Scientist: The target is a bacterial protein, Large polyvalent protein associated domain-containing protein: MKYTLKVIEPTPWSFTIEFDEDKAKHNGYDIQTLYDYTDRNVSRYGCVRIAQGTWKAADGKEVESQCLALSLLSRAGWVMRNIKSMTAFEDDCDEQVDYLDVLRRNNPERLYA

The starting nanobody, numbered sequentially along its chain, is: EVQLVESGGGLVQPGGSLRLSCAASGFPISFRLMSWVRQAPGKGLEWIGRISPLGSTKYNPSLQSLVTISRDNSKNTLYLQMNSLRAEDTATYYCARSKSSHSPFDYWGQGTTVTVSS

Colleague: All structures and binding outcomes here are computed predictions, not measurements.

Scientist: The first trial is S52Y, in the binder's CDR2, where serine hydrogen-bonds to target E90. Would you estimate that it improves, impairs or maintains binding?

Colleague: It likely impairs binding, so the starting design remains the reference. The variant cannot be placed reliably on the target. Tyrosine keeps a hydroxyl, but carries it on a bulky ring, probably too far out to reproduce serine's bond.

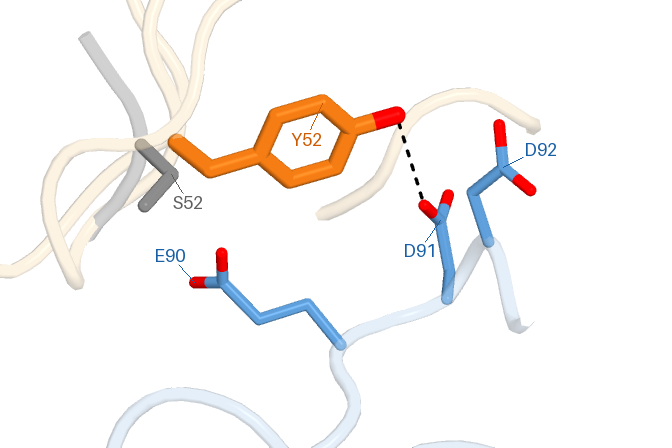
S52Y near target E90, D91 and D92, with the old side chain gray, the new one orange and target residues blue. Throughout, dashed lines are the polar contacts of just the one model drawn; the text counts only contacts that most of the models share.

Scientist: In CDR3, binder S100 and S101 both hydrogen-bond to target D91, and S100 also rests against it. Is complex formation favoured or disfavoured by S100R with S101N?

Colleague: Neither; predicted binding is about the same, and the reference stays. Binder R100 lies against target D91 without the hydrogen bond, while N101 keeps both backbone and side-chain bonds to it. The added positive charge finds no salt bridge, which may be why nothing is gained.

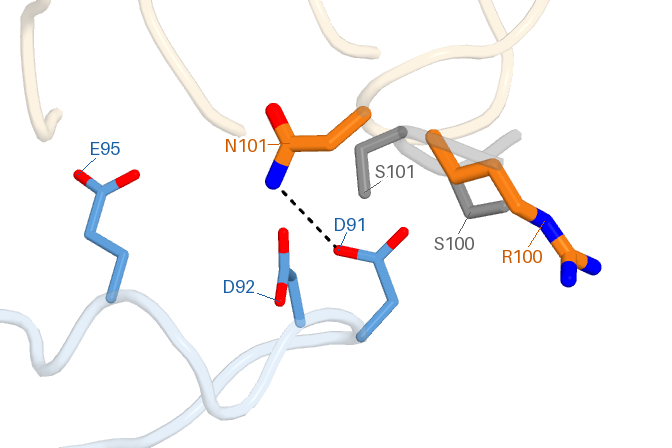
S100R and S101N beside target D91, D92 and E95.

Scientist: S52G removes the binder hydroxyl that bonds to target E90. Is it an upgrade over the reference?

Colleague: No, it's a predicted downgrade, with no dependable bound arrangement. Glycine cannot supply that side-chain bond and may loosen the loop. Taken with tyrosine, this suggests the position needs both small size and a well-placed hydroxyl.

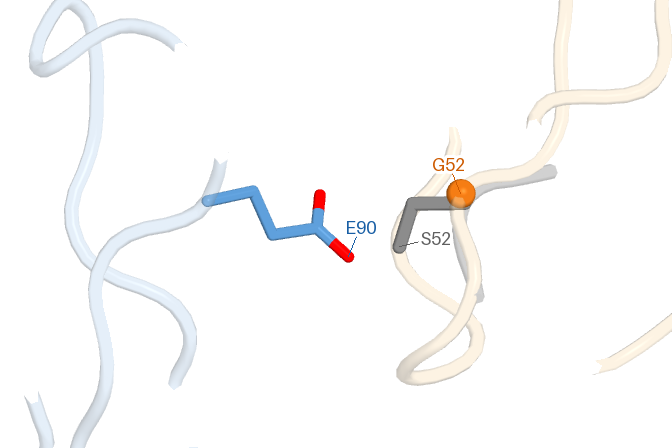
S52G beside target E90.

Scientist: Binder L54, in CDR2, nestles among target Q66, C67, L70, E90 and Y99, with a backbone hydrogen bond to E90. Binder S101 bonds to target D91. What is your estimate for L54K with S101H?

Colleague: The pair likely impairs binding severely and is dropped. The new contacts are too uncertain to describe. Burying lysine's charge in a largely nonpolar pocket is a plausible cost, though the histidine could contribute too.

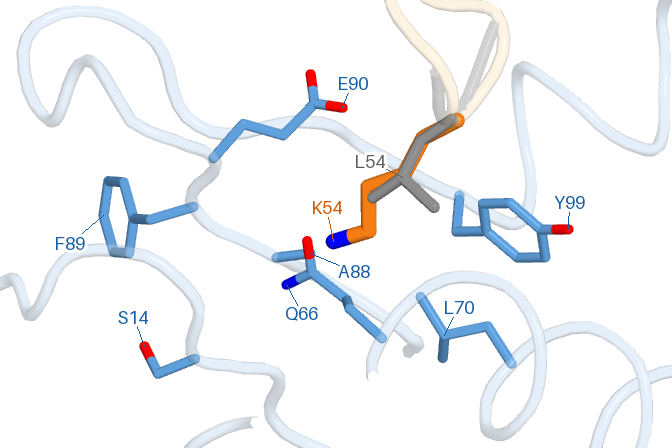
L54K laid onto the reference pose, among target S14, Q66, L70, A88, F89, E90 and Y99.

Scientist: Does S101K alone, replacing the serine bonded to target D91, favour or disfavour the complex?

Colleague: It is predicted to favour it, and this variant becomes the reference. Binder K101 keeps the backbone bond to target D91, lies against that residue, and forms salt bridges with both D91 and D92. Binder H102 also gains a hydrogen bond to target D92. A long, flexible, positive side chain seems well suited to this acidic loop.

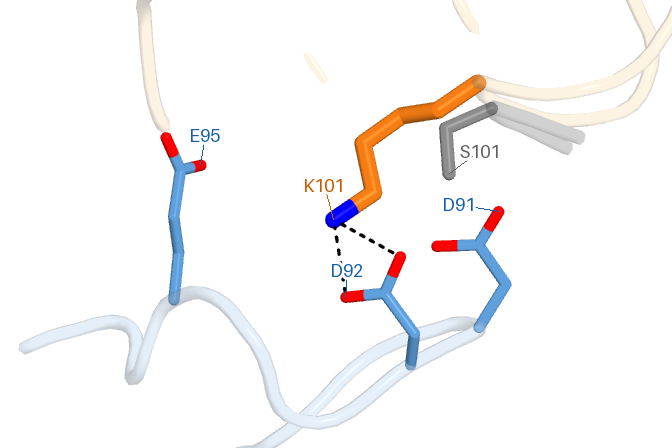
S101K with target D91, D92 and E95.

Scientist: Binder R50, in CDR2, forms a salt bridge with target E95. Is R50D an upgrade?

Colleague: No, the prediction is a downgrade, so arginine stays. Binder D50 has no lasting contact with the target. Binder K101 also loses its backbone bond to target D91, although binder S100 gains a hydrogen bond there. Reversing the charge probably turns attraction to this acidic surface into repulsion.

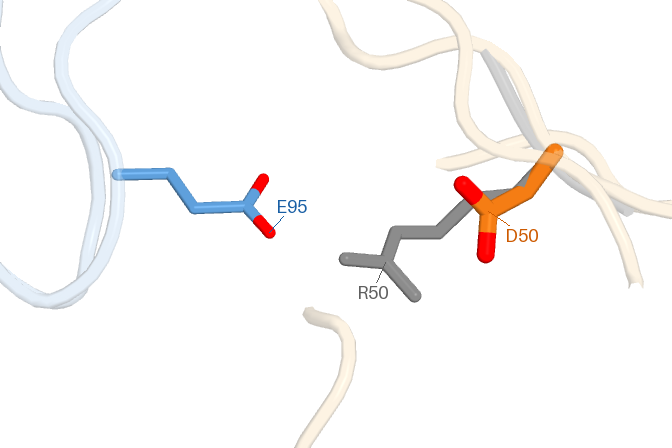
R50D with target E95.

Scientist: Binder F31, in CDR1, lies against target E64, C67 and L68, while binder L54 fills the pocket around target L70 and Y99. How would you expect F31S with L54A to affect binding?

Colleague: They likely impair it greatly, and neither is kept. No trustworthy placement emerges. Shrinking both side chains presumably strips much of the nonpolar contact with the target's helices, but this trial cannot divide the loss between them.

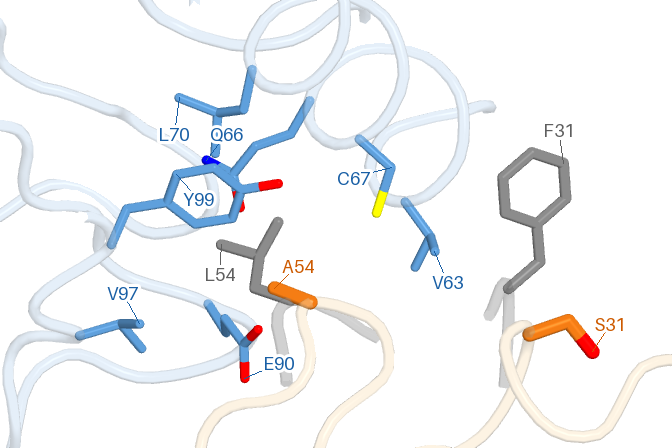
F31S and L54A with target V63, Q66, C67, L70, E90, V97 and Y99.

Scientist: H102V replaces the CDR3 histidine that hydrogen-bonds to target D92. Is complex formation favoured or disfavoured?

Colleague: Neither; it is essentially unaffected in the prediction, and the reference holds. Binder V102 makes no persistent contact, and a salt bridge between binder K58 and target E95 disappears as well. Both lost interactions appear dispensable, perhaps because water readily satisfies these polar groups.

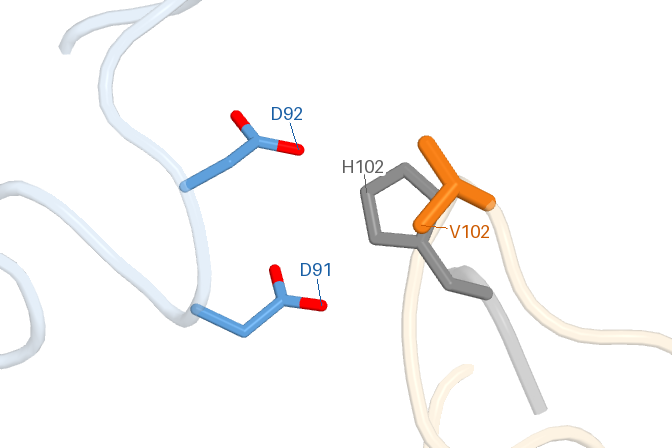
H102V near target D91 and D92.

Scientist: In the reference, binder S100 simply rests against target D91. Would S100L be an upgrade?

Colleague: Yes, it's a predicted upgrade, and it joins S101K in the new reference. Binder L100 still touches target D91 and also reaches W13, on a target strand. Leucine's branched hydrocarbon can cover aromatic surface beyond serine's reach, which plausibly explains the gain.

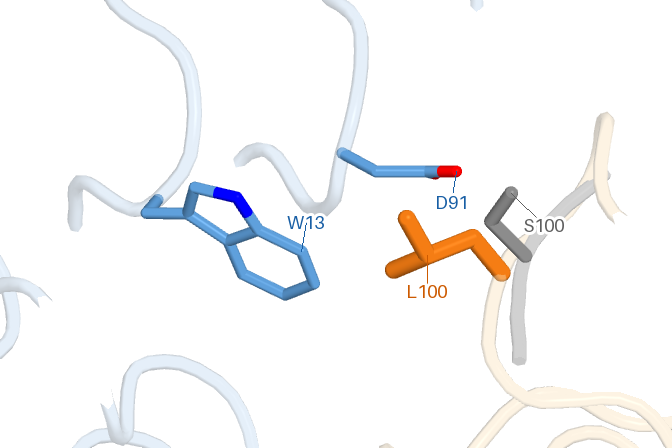
S100L with target W13 and D91.

Scientist: Now take L54I with L100N. The first binder leucine occupies the pocket around target L70 and Y99, and the second touches target W13 and D91. Is binding improved, impaired or maintained?

Colleague: Likely impaired, so both leucines stay. Binder I54 retains the pocket contacts and adds target V97, but binder N100 touches only target D91. Binder K101 loses its backbone bond to target D91 and gains a salt bridge with target D94. Losing the tryptophan contact could explain the decline, though isoleucine's different branching might also matter.

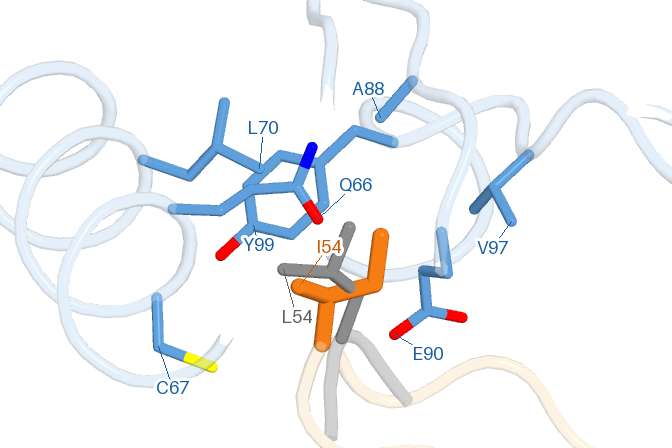
L54I among target Q66, C67, L70, A88, E90, V97 and Y99.

Scientist: H102K puts lysine where the binder's histidine bonds to target D92. Does that favour or disfavour association?

Colleague: Neither; computed binding is about level, and histidine is retained. Binder K102 only grazes target D91 and D92. As with valine, giving up the hydrogen bond seems to cost little, and positive charge merely near the acidic loop brings no evident benefit.

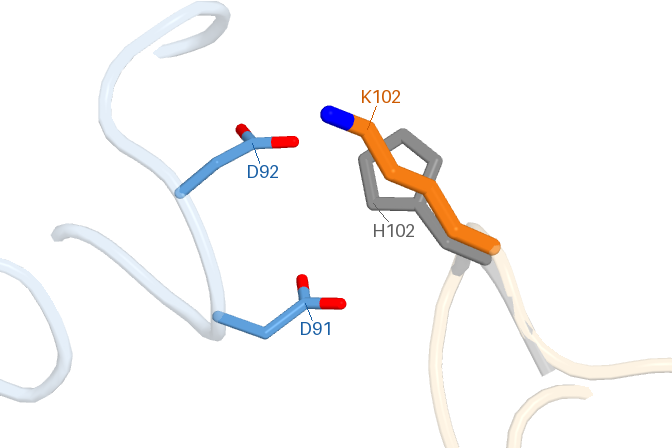
H102K beside target D91 and D92.

Scientist: Binder P53, in CDR2, sits against target V63. Is P53S an upgrade over the reference?

Colleague: No, it's predicted to be a sideways move, so proline stays. Binder S53 lightly brushes target V63, C67 and E90. Binder L54 loses its backbone bond to target E90, while binder R32 gains a salt bridge with target E64. Those shifts may roughly cancel.

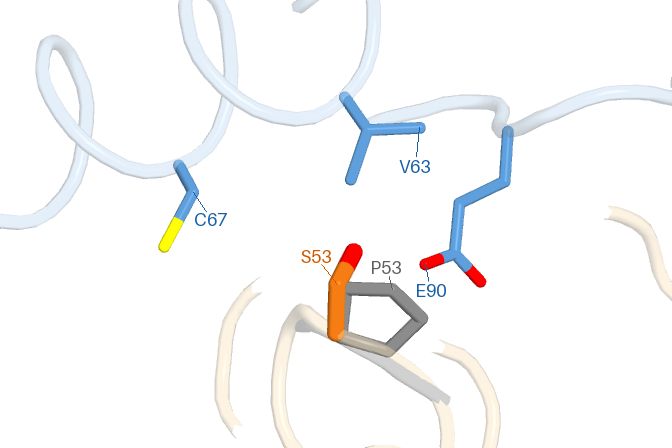
P53S with target V63, C67 and E90.

Scientist: What do you estimate for S52D, which replaces the serine bonded to target E90 with aspartate?

Colleague: It likely impairs binding by a wide margin, leaving the reference unchanged. The bound geometry is unresolved, but aspartate would exchange a hydrogen-bond donor for a negative charge beside the target's glutamate. That repulsion could explain a larger setback than with glycine or tyrosine.

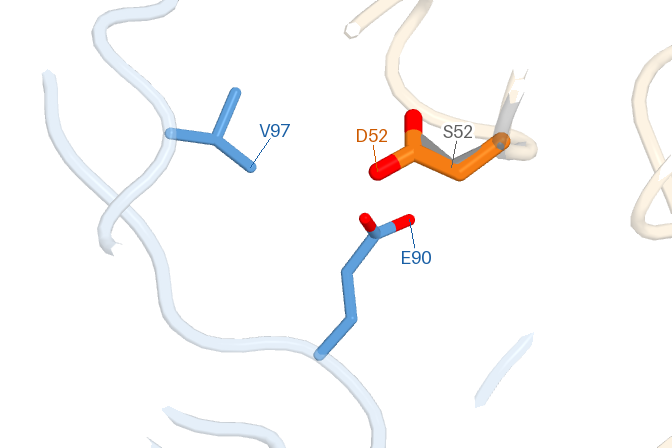
S52D laid onto the reference pose, near target E90 and V97.

Scientist: Is the complex favoured or disfavoured by P53V, at the proline touching target V63?

Colleague: Disfavoured, according to the prediction, and the change is set aside. Binder V53 contacts target V63 and C67 and makes a backbone bond to E90. However, binder L54 loses target Q66 and C67, and binder L100 loses target W13. Accommodating a branched side chain may shift the binder, so local gains come at the expense of other positions.

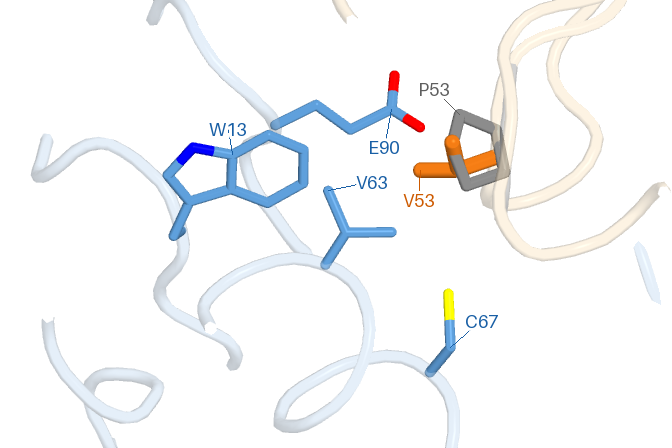
P53V with target W13, V63, C67 and E90.

Scientist: Consider P53L with K58V, both in CDR2. The proline meets target V63, and the lysine now only skims target E95. Is the pair an upgrade?

Colleague: No, it's a large predicted downgrade, and the reference stands. Binder L53 keeps target V63 and adds a backbone bond to E90, while binder V58 still just skims target E95. Binder L54 picks up target V97, but binder F31 loses target C67 and L68. The larger residue at binder position 53 may displace that phenylalanine, although K58V cannot be excluded as a cause.

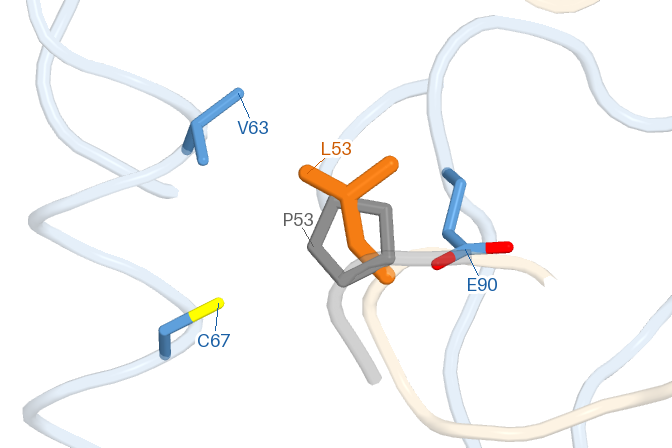
P53L beside target V63, C67 and E90.

Scientist: Neither binder L33 in CDR1 nor S98 in CDR3 consistently touches the target. Would L33F with S98R improve, impair or maintain binding?

Colleague: They likely improve it, and both enter the reference. Binder F33 reaches target E90, while binder R98 makes no stable contact. Binder F31 gains target V63 and binder K101 settles against target D92, though binder H102 loses its bond there. The ring may fill a gap, and arginine may add longer-range attraction to the acidic surface, but their contributions are not separated.

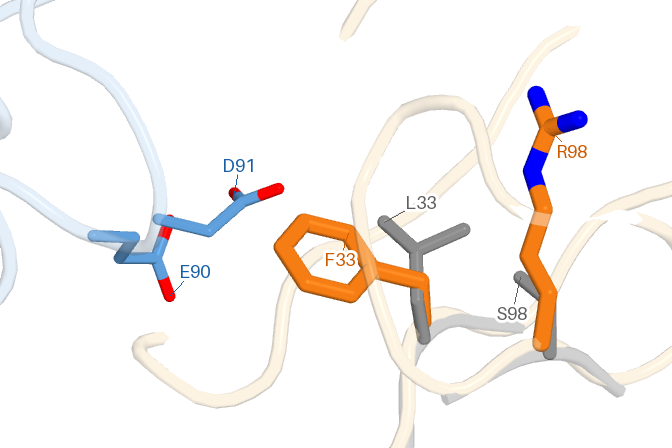
L33F and S98R with target E90 and D91.

Scientist: Which design ranks best overall?

Colleague: The one carrying L33F, S98R, S100L and S101K. Its predicted binding is far better than the starting design's, and its interface is modelled with confidence. Its sequence is: EVQLVESGGGLVQPGGSLRLSCAASGFPISFRFMSWVRQAPGKGLEWIGRISPLGSTKYNPSLQSLVTISRDNSKNTLYLQMNSLRAEDTATYYCARRKLKHSPFDYWGQGTTVTVSS

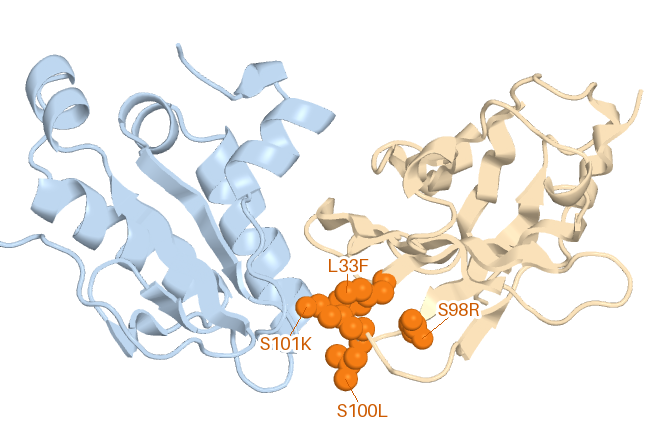
The whole final complex, with the target pale blue, the binder pale orange and side chains that differ from the start as orange spheres.

Scientist: So what does this target want from a binder?

Colleague: The predictions favour nonpolar side chains against its helices. Binder F31 covers target V63, E64 and C67, and binder L54 fills the pocket formed by target Q66, C67, L70, E90 and Y99. Every trial altering either ranks lower, although each involves paired changes. Binder position 53 does best when compact, as proline or serine.

Along the acidic loop, they favour well-placed donors and positive charges: binder S52 for target E90, binder R50 for target E95, and binder K101 for target D91 and D92. Leucine suits binder position 100, although its contact with target W13 is not evident in the final complex. Binder F33 and R98 are supported as a pair, and position 102 tolerates valine or lysine.

On the binder, the predictions argue against acidic residues at 50 or 52, removing or greatly enlarging the side chain at 52, and valine or leucine at 53. They also suggest keeping 31 and 54 large and nonpolar, avoiding small or charged replacements.